Q: The target is a metallophosphoesterase family protein from Cohaesibacter, possibly just one domain of it: MSSGIMQSATNLMQGTGGRPRWVLDVQPEDVYAIGDIHGCLDLLLLLEEQIFAEVEERASPALIVYVGDLVDRGPDSKGVIDHCLHAPLPQNVERLVLCGNHDLTYSEFLMQPSLSSPWIGWGGLATLASYGIDLEDFRRTGLPESALFRWLAERIPAEHMAFIAGLPAALTMPKAHIVHAGLRHDTPMQEQTVRDLMWSRDQFLVEEPASDRLIIHGHTPFNKPEIGPGRIGIDTGAVYGNALTAIHLRGESYRFLEVPAAKD

The starting nanobody, numbered sequentially along the chain, is: QVQLVESGGGLVQPGGRLRLSCAASGFTFIIPDMQWYRQSPGTERELVAAIDLIDGYTDYGDSVKGRFTISRDNAKTTVYLEMNSLKPEDTATYYCSAIESGKRYWGRGTQVTVSS

Folding the sequences together gives this model.
């Protein structure tokens, strides 16, 4: 907000009504991308502590990018969203949060909720629980399902709903794309579908490089950062008890930062 | 070493049904999804169905939508392919597939023949 990094970004989706796909024409000097969080606020805070210490020492502008999947499964999805909205940043740091498939699905649930939504089984109950919401309480009211939207809206902050609904789908920089899941081969960023960007696994993971530049992605969990052809996967299964990982891009090199999950 | 073992293939009449199974073992972390592919002689392998073992999301090839259903039993690390309204065009070797750490693994395949 006070940093100028994203001020120069252009939106490939301007005028379409779709989620933004940001392009920076100038590579930020320091970029940190953080893998899938899934409500693991305590790990996120520890990892950002490491990042902030480095950034303060360098005194140069830095961009922190979350690859998406802020919510579901883990203990504090609400807390992660609160953090994105309200946590202070060092003066030279800007945060950009991308949409993952779980964030998109949560947003779609909020707009048209249903007790039969498959999202509930994909970890959505943990997201609701982080707001103190138990769907059995709704059932006990005896209200018709058509009342569920209003019932949830009284219990979930409007700014959280707006935040999730507005998350961008991608960031393109001269040296890399950062996306939640992947890209379809031989397809311009503007023509990628939401499904390509947020659900890619199989073909993306094993095919030739999908792009002329490095692709940094989450979505598919690995036990260590995955270095594949033209891609680096940084979802290291934080919510499954493994670790939360960031990649630090600087110049022509990269390195990883990691916070192991507590075993107990 | 990931190992995939298919079963359930056989000979069936047009309009019939079969259920394929694929059991996975030997993985060291999380297998995020599993797939069924098929191949007829002289063709490339084509995707039939996929299932996300983490999220449960499913996907199907156009030629089988509405007729085939993929499902899972995570306790057994097993996926199933329920094949209904089988056609002669479904005759193929059916392969199970999974990816771990950027490497694709294949089962040996199981033959499905749809013929009168």
């Amino acid at each position: 907000m006070s940093s100028g990094i994203m001020q120069s970004a252009t939106n490939l989706m301007q005028g379409t009504g779709g989620r933004p796909r940001w392009v920076l024409d100038v590579q930020p000097e320091d970029v940190y991308a953080i893998g899938d969080i899934h409500g693991c606020l305590d790990l996120l805070l520890l990892l950002e502590e490491q990042i902030f210490a480095e950034v303060e020492e360098r005194a140069s502008p830095a961009l922190i990018v979350y690859v998406g999947d802020l919510v579901d499964r883990g203990p504090d999805s609400k807390g992660v969203i609160d953090h994105c909205l309200h946590a202070p940043l060092p003066q030279n740091v800007e945060r950009l949060v991308l949409c993952g498939n779980h964030d998109l699905t949560y947003s779609e649930f909020l707009m048209q909720p249903s007790l039969s939504s498959p999202w509930i089984g994909w970890g959505g109950l943990a997201t609701l629980a982080s707001y103190g919401i138990d769907l059995e309480d709704f059932r006990r009211t005896g209200l018709p399902e058509s009342a569920l939207f209003r019932w949830l809206a009284e219990r979930i902050p409007a700014e959280h709903m707006a935040f999730i609904a507005g998350l961008p789908a991608a960031l393109t920089m001269p040296k890399a794309h950062i996306v939640h899941a992947g890209l379809r081969h031989d397809t311009p960023m503007q023509e990628q579908t939401v499904r390509d960007l947020m659900w890619s696994r199989d073909q993306f993971l094993v095919e030739e490089p999908a792009s002329d530049r490095l692709i940094i992605h989450g979505h598919t969990p690995f036990n260590k950062p995955e270095i594949g052809p033209g891609r680096i996967g940084i979802d290291t299964g934080a919510v499954y008890g493994n670790a939360l990982t960031a990649i630090h891009l600087r110049g022509e090199s990269y390195r990883f930062l990691e916070v192991p999950a507590a075993k107990d | 070493q990931v190992q995939l073992v298919e079963s359930g293939g056989g000979l069936v009449q047009p309009g019939g049904r079969l259920r394929l199974s694929c059991a996975a073992s030997g993985f060291t972390f999380i297998i995020p999804d599993m797939q069924w592919y098929r191949q007829s002689p002289g063709t490339e392998r084509e995707l039939v169905a996929a299932i996300d073992l983490i999220d449960g999301y499913t996907d199907y090839g156009d030629s089988v939508k509405g007729r085939f259903t993929i499902s899972r039993d995570n306790a057994k690390t097993t996926v199933y392919l329920e094949m209904n309204s089988l056609k002669p065009e479904d005759t193929a070797t059916y392969y199970c597939s999974a990816i771990e750490s950027g490497k694709r693994y294949w089962g040996r395949g199981t033959q499905v023949t749809v013929s009168s």

A: None of these binders has been made or tested, so all structures and binding effects are predictions.

Q: What does I30L/D55N, in the binder's CDR1 and CDR2, do?

A: Predicted binding is weaker, and the starting design remains the current lead. There, I30 rests against the target's P221 and Y240, while D55 forms salt bridges with R73 and R201 and hydrogen bonds with N101, H102 and the backbone-linked contact at W122. The variant has no reliable pose. Removing a negative charge beside arginines could be costly, but the substitutions cannot be judged separately.

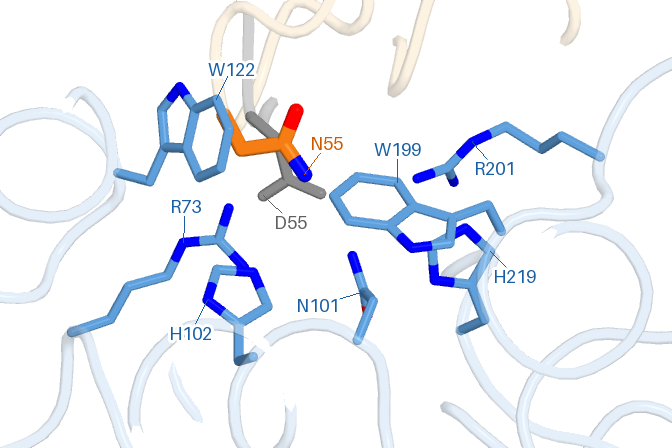
D55N is shown near target R73, N101, H102, W122 and R201, with the old side chain gray, the new one orange and target residues blue. Dashes in these pictures mark polar contacts in a single prediction; the discussion ignores those that don't recur across predictions.

Q: What about Q35K/G102A, in CDR1 and CDR3?

A: This pair is expected to enhance affinity and becomes the current lead. Q35 only grazes the target's D202, whereas the positively charged K35 packs against it and forms a salt bridge. Like the glycine it replaces, A102 just brushes the patch around target F222 and E226, and binder D33 loses contact with R201. The new charge pair is a plausible explanation, though neither substitution is assessed alone.

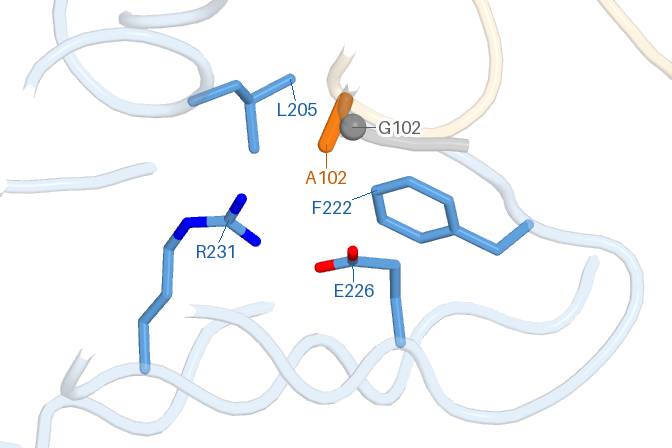
G102A is shown with target L205, F222, E226 and R231.

Q: How does I99P in CDR3 compare?

A: It is disfavored by the calculation. I99 lies against D202 and V206 on a target helix, and proline keeps no lasting contact. Binder R104 also leaves V206, while D55 exchanges packing on W122 for a salt bridge with R201. Proline probably lacks the reach of isoleucine and may constrain the loop.

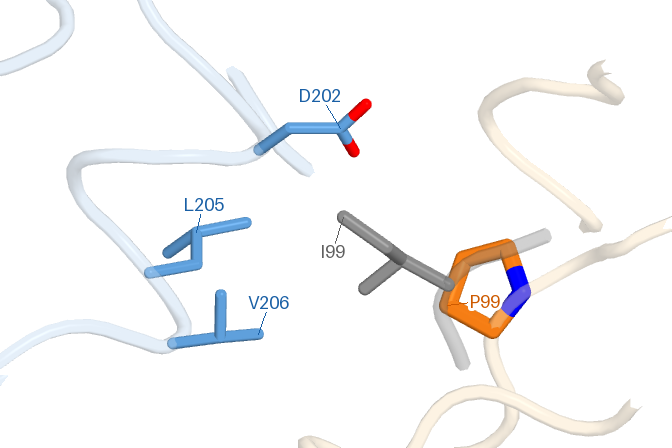
I99P is shown with target D202, L205 and V206.

Q: And I99H/S101T, both in CDR3?

A: Together they are expected to reduce affinity. H99 gives up the packing on target V206 and hardly reaches D202. T101 settles against F222, which serine only skims. The loss of a nonpolar contact at 99 may outweigh that gain, but their separate effects are unknown.

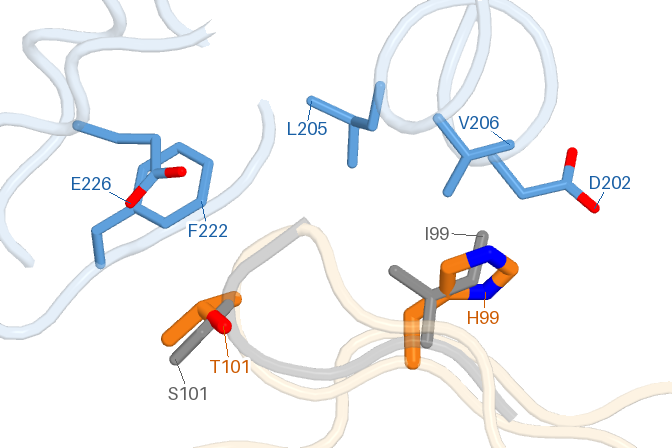
I99H/S101T is shown with target D202, L205, V206, F222 and E226.

Q: What happens with F29G in CDR1?

A: It is predicted to be severely damaging. In the current lead, F29 lies across P221, F222 and N223 in a target loop. Glycine removes the side chain altogether, and no dependable pose emerges, suggesting that the ring anchors the binder.

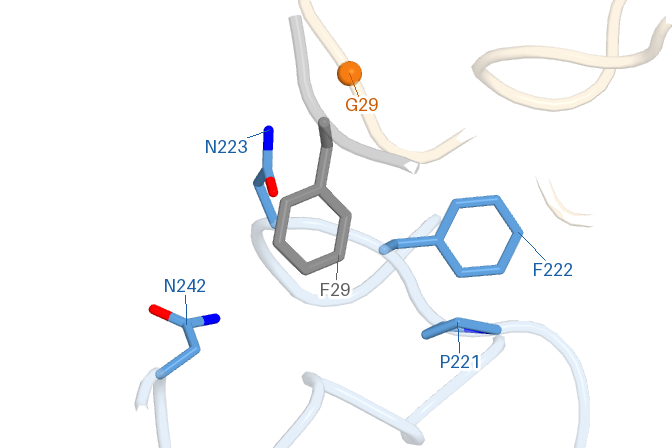
F29G is shown with target P221, F222, N223 and N242.

Q: And F29V at the same position?

A: Predicted binding is much weaker, again without a trustworthy pose. Valine is hydrophobic, but short and branched. Covering the target's proline and phenylalanine seems to take more than nonpolar character, perhaps the breadth and flatness of an aromatic ring.

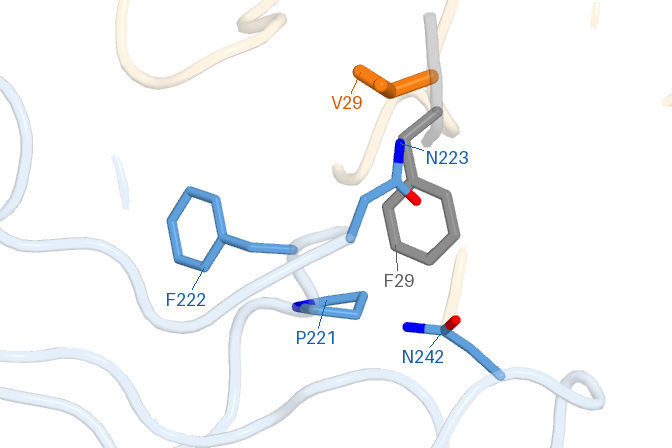
F29V is shown with target P221, F222, N223 and N242.

Q: How does I99Y fare?

A: The calculation disfavors it. Tyrosine keeps target V206 and reaches L205, but loses D202. As with proline, binder R104 comes off V206 and D55 trades W122 packing for the R201 salt bridge. Taken together, the variants at 99 suggest that isoleucine's aliphatic shape fits this helix better than the rings tried.

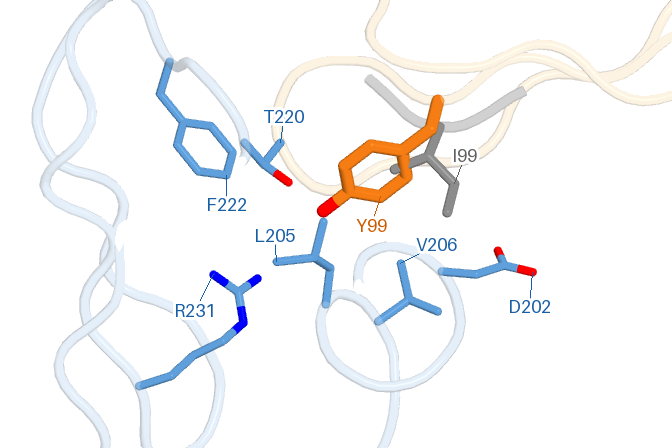
I99Y is shown with target D202, L205, V206, T220, F222 and R231.

Q: What is the effect of P32Y/A102S, in CDR1 and CDR3?

A: Affinity is expected to fall, so the current lead stands. Y32 keeps proline's contacts with target R201 and T220 and adds L205. S102 hydrogen-bonds to E226 and R231, which alanine scarcely touches. Elsewhere, binder D55 gains the R201 salt bridge but loses W122 packing, and R104 loses V206. The added contacts do not explain the result. Losing proline's rigidity or stripping water from polar groups might offset them.

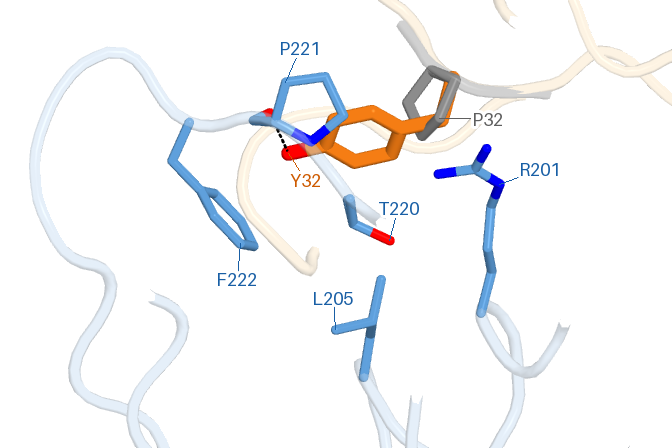
P32Y is shown with target R201, L205, T220, P221 and F222.

Q: What about I30F/G56D, in CDR1 and CDR2?

A: This design also has weaker predicted binding. F30 meets the same target residues as isoleucine, P221 and Y240, and D56 stays as marginal to W122 as glycine. Binder D55 gains the R201 salt bridge, while R104 loses V206. These contacts give no clear cause, and neither substitution can be singled out.

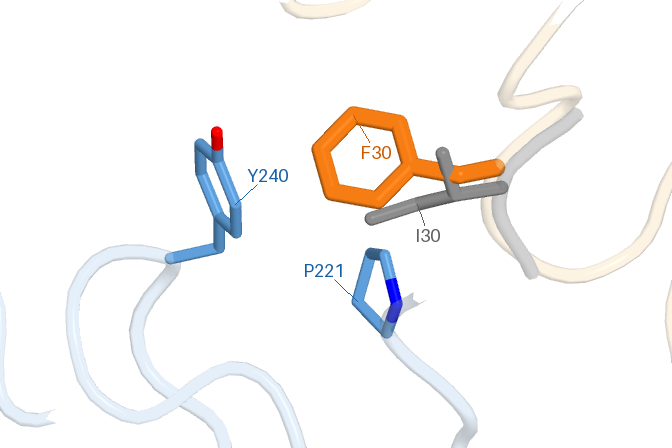
I30F is shown with target P221 and Y240.

Q: What does Y57W in CDR2 do?

A: It is predicted to be tolerated, with essentially no change, and is not carried forward. Tyrosine packs against target W122 and R195, while tryptophan keeps W122 and swaps R195 for W199. Either aromatic side chain appears to suit this tryptophan-rich surface.

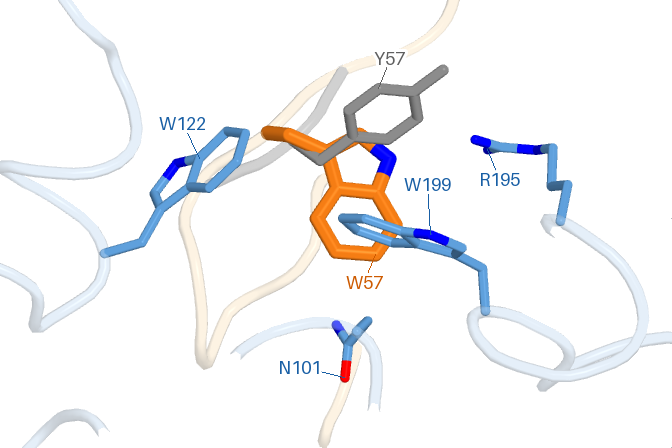
Y57W is shown with target N101, W122, R195 and W199.

Q: And I54L, also in CDR2?

A: It is favored by the calculation and joins the current lead. I54 packs on target P221. Leucine retains that contact, adds Y240 and makes a backbone hydrogen bond with R73. The gain comes even though binder D55 loses its R73 salt bridge and H102 hydrogen bond, and R104 loses V206. Moving the branch farther from the backbone may let the loop seat better.

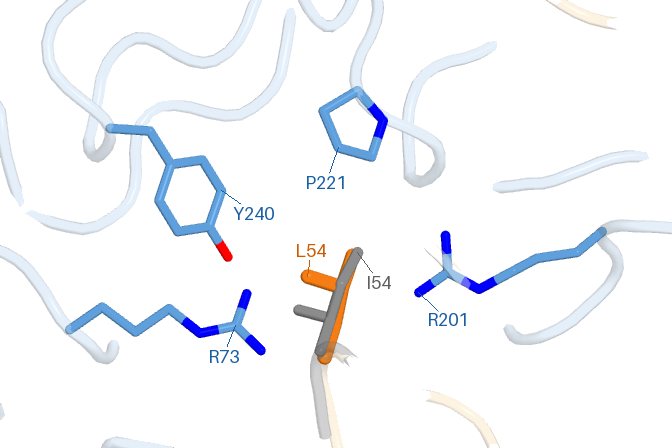
I54L is shown with target R73, R201, P221 and Y240.

Q: What if that leucine becomes arginine, L54R?

A: A large drop in affinity is expected. Leucine's contacts with target R73, P221 and Y240 give way to an uncertain pose. Arginine brings positive charge near R73 and R201 and replaces a compact nonpolar group, so repulsion and poor fit are both plausible.

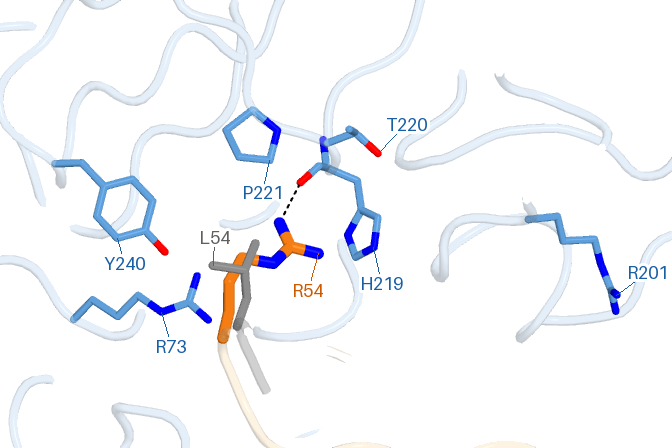
L54R is shown with target R73, R201, H219, T220, P221 and Y240.

Q: How does S101Q in CDR3 compare?

A: It is predicted to be advantageous, and this design becomes the current lead. Serine sits at the fringe of target F222 and E226, while glutamine packs against F222. Its extra length probably lets it lie along the ring while its polar tip remains compatible with water.

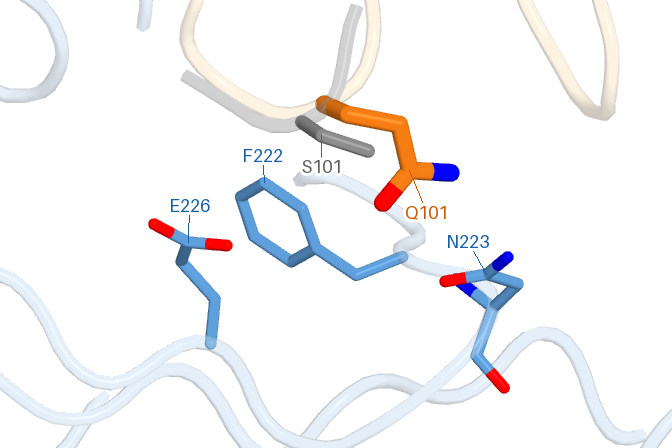
S101Q is shown with target F222, N223 and E226.

Q: And Q101F?

A: Predicted binding is weaker, so glutamine stays. Phenylalanine keeps target F222 and adds N223, but neighboring binder A102 loses the packing on E226 that it has in the current lead. D55 again exchanges W122 packing for the R201 salt bridge. The rigid ring may shift the binder in a way that flexible glutamine avoids.

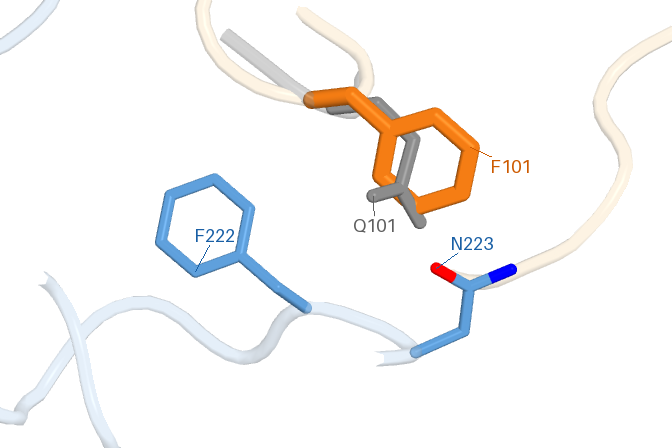
Q101F is shown with target F222 and N223.

Q: Which design comes out best overall?

A: The one carrying Q35K/I54L/S101Q/G102A. Its predicted binding is much stronger than that of the starting design, with moderate confidence in the modelled interface.

Its sequence is: QVQLVESGGGLVQPGGRLRLSCAASGFTFIIPDMKWYRQSPGTERELVAAIDLLDGYTDYGDSVKGRFTISRDNAKTTVYLEMNSLKPEDTATYYCSAIEQAKRYWGRGTQVTVSS

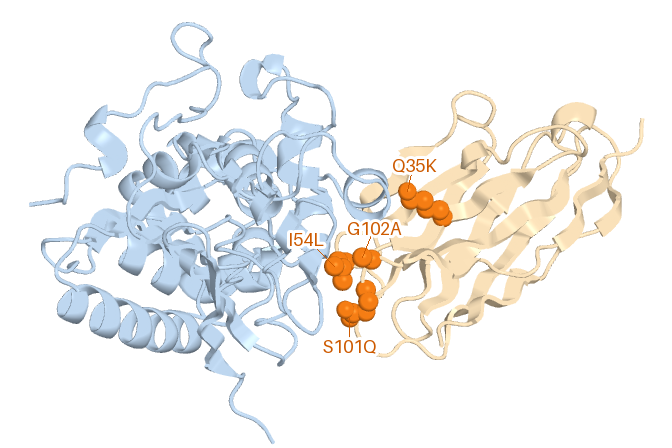
The final complex is shown with the target pale blue, the binder pale orange and the side chains that differ from the start as orange spheres.

Q: What does this target want from a binder?

A: The predictions favor nonpolar cover for the target loop around P221 and F222: aromatic F29, aliphatic I30 and L54, and a longer, flexible Q101 beside a small A102. Against the helix bearing target D202 and V206, they favor isoleucine at binder position 99.

The modelled charges are complementary, with binder K35 and R104 pairing with target D202, and binder D52 with target R201. Binder D55 hydrogen-bonds to N101 and makes a backbone hydrogen bond with W122, where either tyrosine or tryptophan at binder position 57 can pack.

The calculations argue most strongly against shrinking F29 or placing arginine at 54. They also disfavor proline or tyrosine at 99 and phenylalanine at 101. The evidence for binder positions 30, 32, 35, 55, 56 and 102 is less direct, because they change only in pairs. Extra contacts alone do not reliably improve predicted binding.